Q: The target is UPF0434 protein B9Z32_09640, from Pseudomonadota.

Target sequence: MDTKLLELLVCPVTKGPLDVQRDLQEIWSRSARLAYPIRNGIPILLENEARTLSDEELEQLKPRTPLV

Starting antibody Fv, numbered sequentially along each chain: VH: QVQLVQSGAEVKKPGSSVKVSCKASGGSISTFMLSWVRQAPGQGLEWMGWIYPLIDMTNYAQKFQGRVIITADESSNTAYMELNSLKSEDTAVYYCAKNPNLIVTEANPDLEIALDIWGQGTMVTVSS VL: DIVLTQTPLSLPVSLGDQASISCRSSQSVVDFFGNTQLHWYLQKPGQSPKLLIYKVSNRESGVPDRFSGSGSGTDFTLKISRVEAEDLGVYFCSQGVENPRYTFGAGTKLELK

Folding the sequences together gives this model.
């Protein structure tokens, strides 16, 4: 995944970075604790369509930028 | 305004491969979904696959799975379609075509799954 | 896969005639959000296809208002109120809702009598 492409797409809830989970067909927002669906190649960045990330899933993500 | 310009016509022998290019101008290929569609002489349109660099994804029509490779080179703003193990029935005009921006948000929920801009086409002839 | 059946396959007309082209889908072309993703393209001789009508009835920018699209369920129609010479060519309907696997009708050739 090219980091520049990921930086063009931001979380609509927090404006934070997103991480594409290709195998799951999801786009994860660590800062919002949300996994947005990708359906038929279409990113659906709607909070009411997203699932909540588990604590285990959040631990899989490394911070992309410093928090402080 | 986005424009798509394709490489020139090619004549190939059976069993060989072809790689057709599609150069974008007026926009970045990294930001839209780009499809390849072919048309055999006197026939209709057949979708082959798409690439969507923004989300690092490709999708291929089942008929072409294993024979087609679609890639994008952001530095040259060019997409490529490579078709391997060519047969005479692969003789066709090959088009690249783009969708509009397909990201659904609350601010932009209106989704259009259409091919709004097409390249001029590339004739590929496969004959012995 | 969703099959699109166009009728007629050939439509001979005189200039100034009204023309009507039908597209029937084998199943629903309504996406998850309720949009009907049925589109029309015109391919003039020697040219690439051009988007004419999107989502049943919306004219693409620059398309004259003599073109109109309509339909519901699985039955869709493209109409040309007064055919002009630049309207001649092959018309395709298309859809892309099924796991974005685009399919096209076989085409309708609009030609002079």
């Amino acid at each position: 995944m090219d980091t520049k492409l990921l930086e063009l797409l931001v979380c609509p809830v927090t404006k934070g970075p997103l991480d594409v989970q290709r195998d799951l067909q999801e786009i994860w927002s660590r800062s919002a604790r949300l996994a947005y669906p990708i359906r038929n190649g279409i990113p659906i960045l709607l909070e009411n369509e997203a699932r909540t990330l588990s604590d285990e899933e959040l631990e899989q993500l490394k911070p992309r930028t410093p928090l402080v | 305004q986005v424009q798509l310009v394709q490489s020139g016509a090619e004549v190939k022998k059976p069993g060989s491969s072809v790689k057709v290019s599609c150069k974008a101008s007026g926009g970045s290929i990294s930001t839209f979904m780009l499809s390849w569609v072919r048309q055999a002489p006197g026939q209709g349109l057949e979708w082959m696959g798409w690439i969507y660099p923004l989300i690092d994804m490709t999708n291929y029509a089942q008929k072409f799975q294993g024979r087609v490779i679609i890639t994008a080179d952001e530095s040259s703003n060019t997409a490529y379609m490579e078709l391997n193990s060519l047969k005479s029935e692969d003789t066709a005009v090959y088009y690249c075509a783009k969708n509009p921006n397909l990201i659904v948000t609350e601010a932009n929920p209106d989704l259009e799954i259409a091919l709004d801009i097409w390249g001029q086409g590339t004739m590929v002839t496969v004959s012995s | 896969d969703i099959v699109l059946t166009q009728t007629p396959l050939s439509l001979p007309v005189s200039l100034g005639d009204q023309a009507s082209i039908s597209c029937r889908s084998s199943q629903s072309v309504v996406d998850f959000f309720g949009n009907t993703q049925l589109h029309w393209y015109l391919q003039k001789p020697g040219q690439s296809p051009k988007l004419l009508i999107y989502k049943v009835s919306n004219r693409e920018s620059g398309v004259p208002d003599r073109f109109s699209g309509s339909g519901s369920g699985t039955d869709f129609t493209l109409k040309i109120s007064r055919v002009e010479a630049e309207d001649l060519g092959v018309y395709f309907c298309s859809q892309g809702v099924e796991n974005p696997r685009y399919t096209f009708g076989a085409g309708t050739k609009l030609e002079l009598k």

A: All structures and effects on binding here are computed, not measured.

Q: What does light-chain Pro100→Leu do? This CDR-L3 proline grazes target Asn40.

A: It is predicted to destabilize the complex. Leucine reaches target Gly41 and Ile42, so contacts alone don't explain the loss. The starting design remains the reference, which changes only when a candidate beats it.

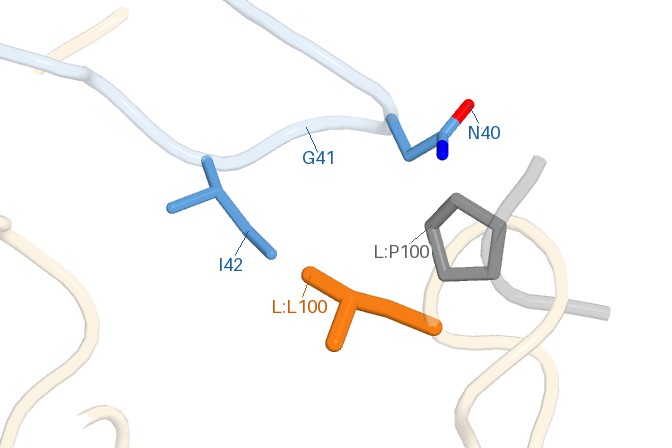
Light-chain Pro100→Leu near target Asn40, Gly41 and Ile42, with the old side chain gray, the new orange and target residues blue. Throughout, dashed lines are the polar contacts of just the one model drawn; the description keeps to bonds found in a majority of the models.

Q: What about heavy-chain Met33→Ile, Tyr52→Trp and Ile113→Pro? The originals lightly touch the target's Asn40–Pro43 loop.

A: This candidate comes out far behind in the prediction. It has no reliable pose, and no single edit can be blamed.

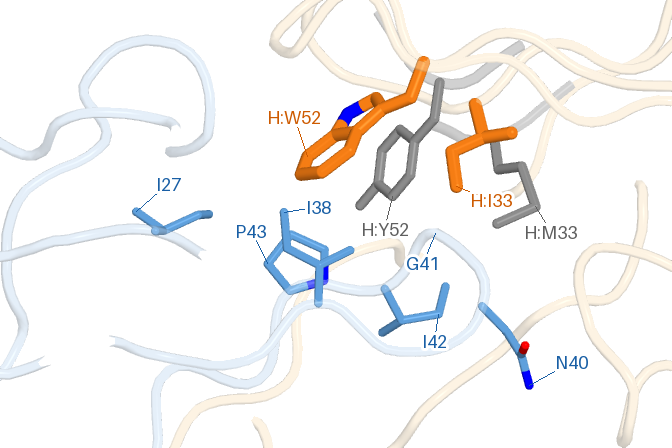
Heavy-chain Met33→Ile and Tyr52→Trp around target Asn40 to Pro43.

Q: And heavy-chain Tyr52→Trp alone, in CDR-H2, where tyrosine brushes target Gly41 and Pro43?

A: The complex is predicted to be less stable. Tryptophan rests on Pro43, but heavy-chain Ile55 loses Gly41, suggesting that the larger ring disturbs its neighbor.

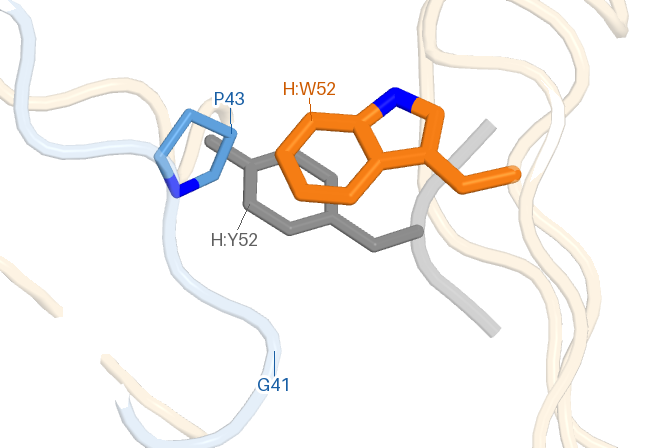
Heavy-chain Tyr52→Trp beside target Gly41 and Pro43.

Q: Take heavy-chain Asp56→Glu and Leu111→Phe with light-chain Pro100→Ala. Asp56 grazes target Arg22, Leu111 lies against Ile42, and Pro100 skims Asn40.

A: Predicted stability hardly moves. Glu56 forms a salt bridge with target Arg64 and touches Leu67, while the other two keep their partners. The new charge pair brings no net gain in this combination.

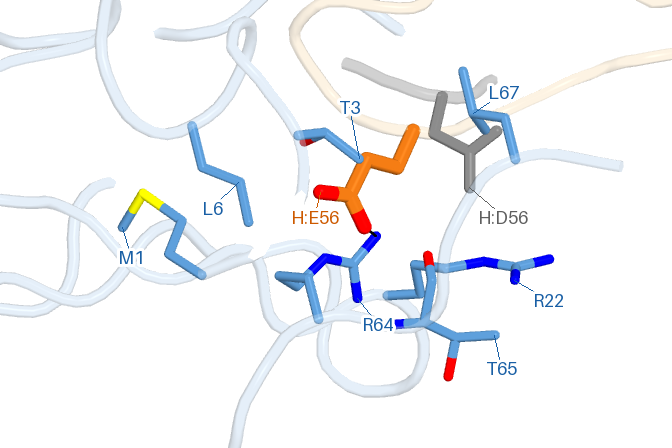
Heavy-chain Asp56→Glu with target Arg22, Arg64 and Leu67.

Q: How do heavy-chain Tyr52→His, Met57→Gln and Leu111→Trp fare? Tyr52 brushes target Gly41 and Pro43, Met57 covers Arg22, Gln25 and Ile38, and Leu111 meets Ile42.

A: They are predicted to destabilize the complex greatly. His52 meets Pro43, Trp111 keeps Ile42, and Gln57 trades methionine's packing for a hydrogen bond to Gln25. Despite some gains elsewhere, heavy-chain Ile55, Leu102 and Ile103 lose target Gly41, Ile42 and Leu45 respectively. Poorer nonpolar packing may be responsible.

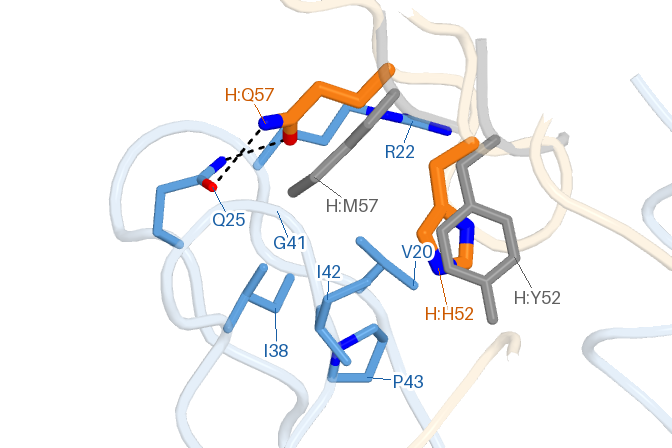
Heavy-chain Tyr52→His and Met57→Gln near target Arg22, Gln25, Ile38 and Pro43.

Q: Heavy-chain Ile103, in CDR-H3, nestles against target Leu9, Pro43 and Leu45. What does Ile103→Phe do?

A: It comes out behind in the prediction. The ring keeps Pro43 and reaches Leu8 but gives up Leu9 and Leu45. This hydrophobic patch probably suits a branched side chain better than a flat ring.

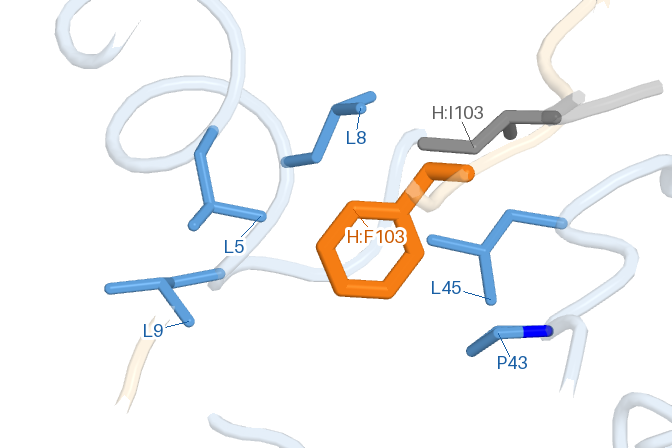
Heavy-chain Ile103→Phe among target Leu8, Leu9, Pro43 and Leu45.

Q: Consider heavy-chain Leu102→Arg, Ile103→Gln and Thr105→Gln. Leu102 contacts target Ile42, Ile103 sits on Leu9, Pro43 and Leu45, and Thr105 grazes Leu45 and Leu46.

A: Predicted stability falls sharply. No dependable pose emerges, plausibly because charged and polar groups now face an oily surface, though the edits aren't separated.

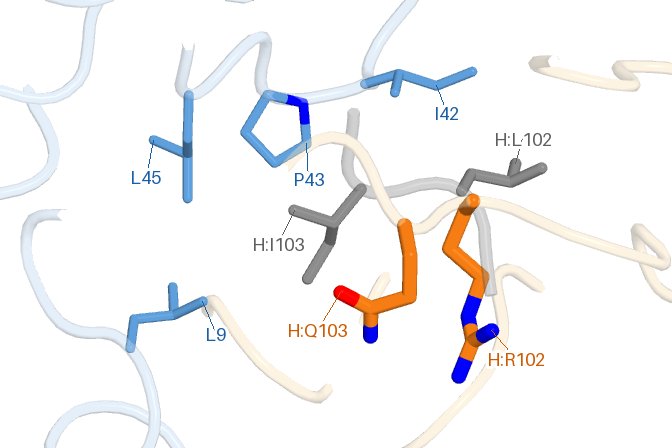
Heavy-chain Leu102→Arg and Ile103→Gln near target Leu9, Ile42, Pro43 and Leu45.

Q: What about just heavy-chain Leu102→Tyr, at the contact with target Ile42?

A: The prediction is about level with the reference. Tyrosine keeps Ile42 as the pose shifts. Heavy-chain Thr31 and Met57 gain target Leu9 and Gly41, while light-chain Phe33 loses Ile44, changes that may cancel.

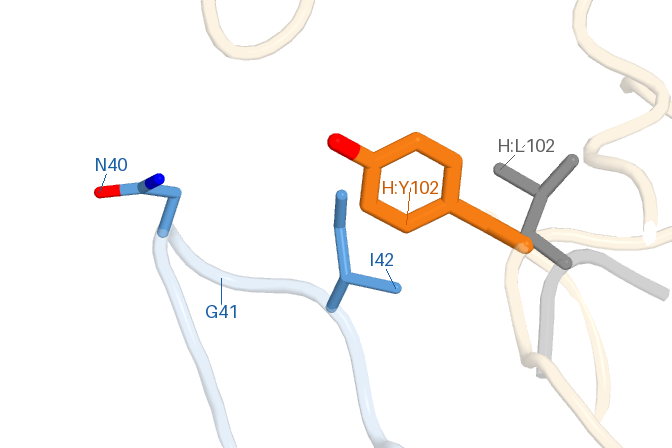
Heavy-chain Leu102→Tyr near target Ile42, with the old binder laid onto the new pose.

Q: And heavy-chain Trp50→Tyr, Leu54→Thr and Ile113→Leu? Trp50 lies on target Gly41, while Leu54 and Ile113 just reach Leu5 and Ile42.

A: The candidate falls far behind in the prediction. Its pose is too uncertain to interpret. Shrinking Trp50 and Leu54 may remove useful nonpolar surface, but neither edit is isolated.

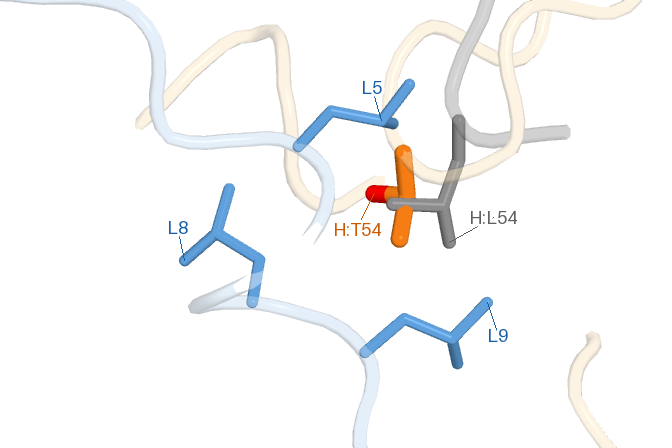
Heavy-chain Leu54→Thr facing target Leu5, Leu8 and Leu9.

Q: Heavy-chain Ile55, in CDR-H2, presses on target Ile38 and Gly41. What follows from Ile55→Met?

A: It is predicted to destabilize the complex severely. Methionine loses Gly41 yet touches Val20, Ile27, Ile38 and Pro43. Despite that reach, a long, flexible chain may fit less well than a compact, branched one.

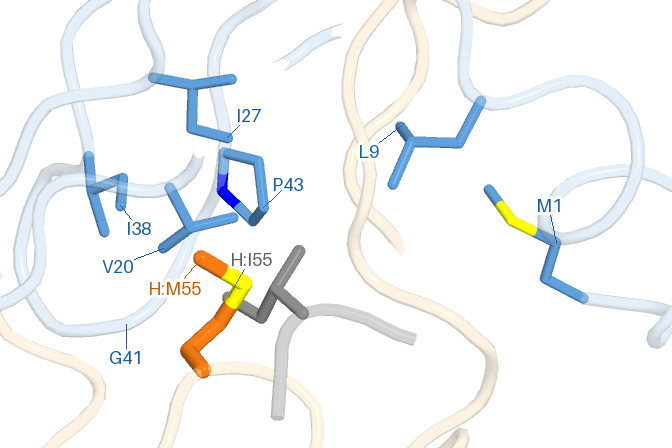
Heavy-chain Ile55→Met among target Val20, Ile27, Ile38, Gly41 and Pro43.

Q: And heavy-chain Ile55→Val, at that same contact with target Ile38 and Gly41?

A: Predicted stability is essentially unchanged. Valine holds Ile38 and exchanges Gly41 for Pro43. It shares isoleucine's branching near the backbone, which may be what matters here.

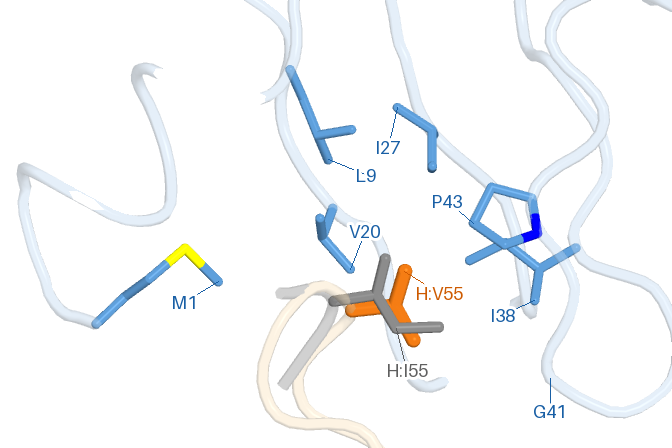
Heavy-chain Ile55→Val near target Ile38, Gly41 and Pro43.

Q: What does heavy-chain Leu111→Pro do, where CDR-H3 leans on target Ile42?

A: It is predicted to stabilize the complex, and this candidate becomes the reference. Proline keeps Ile42, while heavy-chain Leu102 loosens from it. Contacts don't explain the gain; proline may stiffen the loop in a suitable shape.

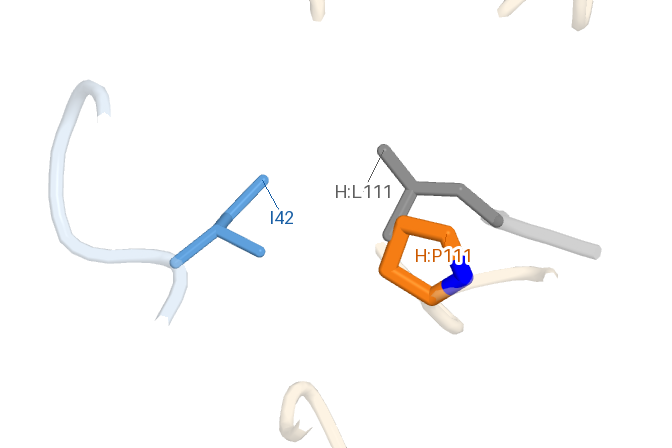
Heavy-chain Leu111→Pro against target Ile42.

Q: How about heavy-chain Ser28→Arg? This CDR-H1 serine has no lasting target contact.

A: The prediction barely changes. Arginine finds no steady partner either, which probably explains why.

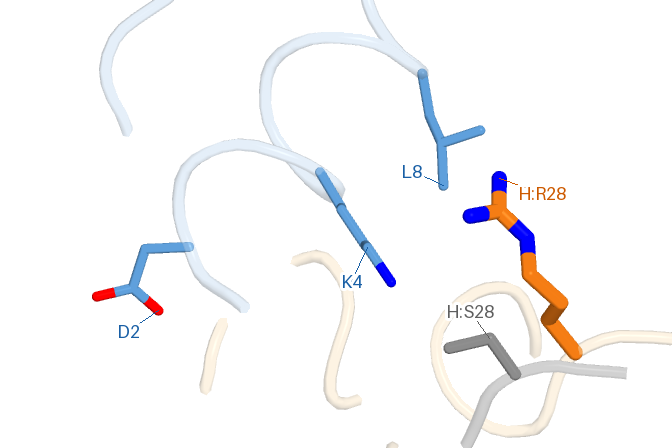
Heavy-chain Ser28→Arg with target Asp2, Lys4 and Leu8.

Q: Take heavy-chain Leu102→Gly and Ile103→Ala with light-chain Glu98→Pro. Leu102 now skims target Ile42 and Pro43, Ile103 rests on Pro43 and Leu45, and Glu98 grazes Asn40.

A: This comes out far behind in the prediction. The pose shifts, although all three keep their partners. Smaller side chains may bury too little surface, or glycine and proline may reshape the loops.

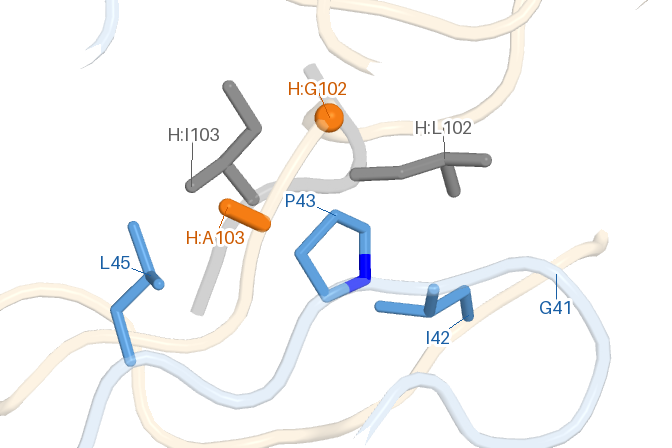
Heavy-chain Leu102→Gly and Ile103→Ala near target Ile42, Pro43 and Leu45.

Q: What about heavy-chain Thr58→Glu and Ile113→Leu with light-chain Phe32→Gln? Thr58 has no steady partner, Ile113 now contacts target Ile42, and Phe32 lies against Arg39 and Glu49.

A: The candidate comes out ahead in the prediction and becomes the reference. Glu58 forms a salt bridge with target Arg22, Leu113 keeps Ile42, and Gln32 retains Arg39 but leaves Glu49. The charge pair could help, as could a polar residue beside Arg39, but the credit can't be divided.

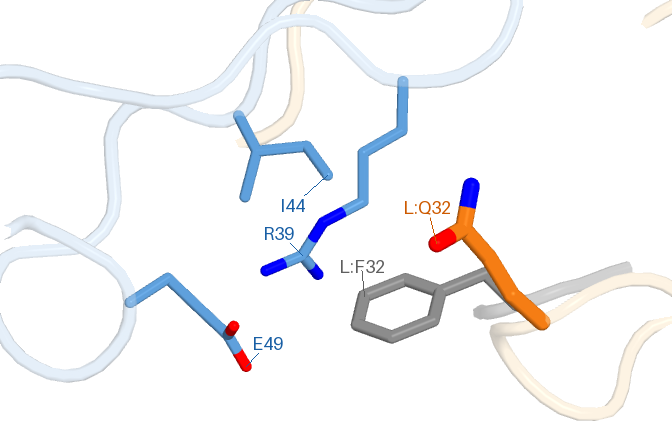
Light-chain Phe32→Gln near target Arg39, Ile44 and Glu49.

Q: And heavy-chain Phe32→Leu and Asp110→Asn with light-chain Pro100→Leu? None of these currently touches the target steadily.

A: The prediction is a near tie, so the reference stands. Light-chain Leu100 and heavy-chain Leu102 gain target Ile42, and light-chain Gln32 and Asn99 engage the Arg39 backbone and Asn40. Meanwhile heavy-chain Met33 and Trp50 lose Gly41, and Leu54 loses Leu5. Gains and losses appear to balance.

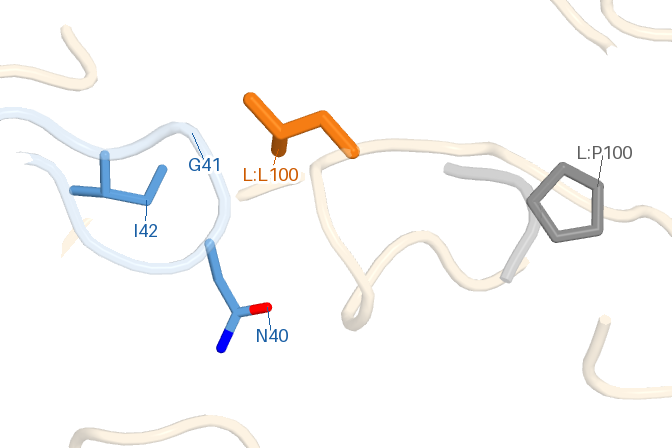
Light-chain Pro100→Leu near target Asn40, Gly41 and Ile42, with the old binder laid onto the new pose.

Q: Heavy-chain Asp56 now makes a salt bridge and a backbone hydrogen bond with target Arg22. What does Asp56→Ile do?

A: Predicted stability stays about the same, and the edit isn't kept. Isoleucine only brushes Arg22, while heavy-chain Glu74 gains target Leu5. Nearby heavy-chain Glu58 may make Asp56's charge dispensable.

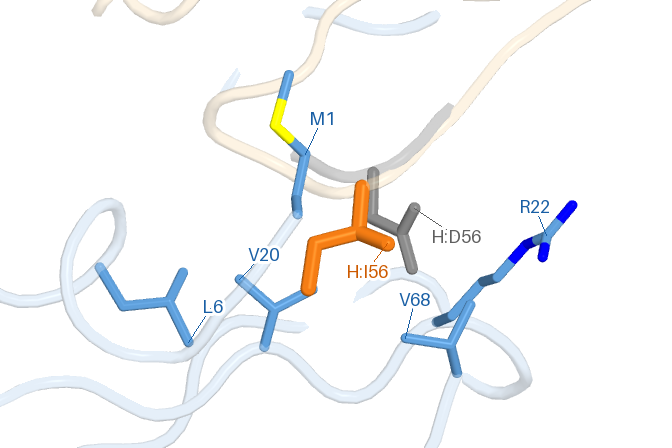
Heavy-chain Asp56→Ile beside target Arg22.

Q: Which design is best overall?

A: The one carrying heavy-chain Thr58→Glu, Leu111→Pro and Ile113→Leu with light-chain Phe32→Gln. It comes out far ahead of the start in the prediction, with a confidently modelled interface.

Its sequence: VH: QVQLVQSGAEVKKPGSSVKVSCKASGGSISTFMLSWVRQAPGQGLEWMGWIYPLIDMENYAQKFQGRVIITADESSNTAYMELNSLKSEDTAVYYCAKNPNLIVTEANPDPELALDIWGQGTMVTVSS VL: DIVLTQTPLSLPVSLGDQASISCRSSQSVVDQFGNTQLHWYLQKPGQSPKLLIYKVSNRESGVPDRFSGSGSGTDFTLKISRVEAEDLGVYFCSQGVENPRYTFGAGTKLELK

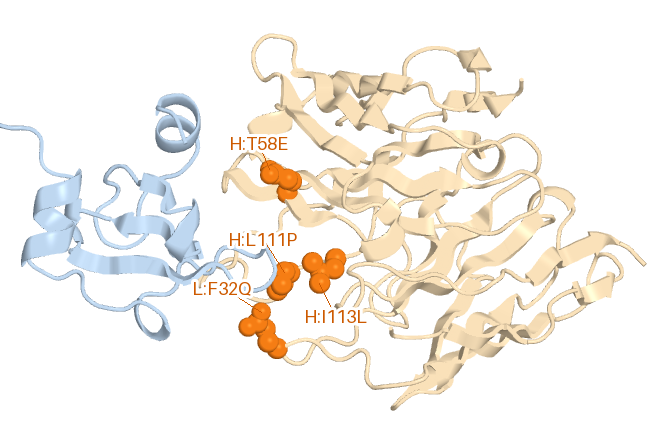
The final complex, target pale blue and binder pale orange, with side chains that differ from the start as orange spheres.

Q: What does this target want from a binder?

A: The predictions favor nonpolar coverage of the target's Ile38–Leu46 stretch. Heavy-chain Trp50 and Tyr52 cover Gly41, and position 55 suits compact, branched isoleucine or valine against Ile38. Heavy-chain Ile103 fits Pro43 and Leu45, while Val104 hydrogen-bonds to their backbone. Heavy-chain Leu113 and light-chain Phe33 cover Ile42, and proline is favored at heavy-chain 111. At the polar edge, the best model places heavy-chain Glu58 by target Arg22 and light-chain Gln32 by Arg39, though these edits arrived together.

The predictions disfavor tryptophan at heavy-chain 52, methionine at 55, phenylalanine at 103, and combinations that make 102 and 103 polar or tiny. Extra contacts alone do not ensure a more stable predicted complex.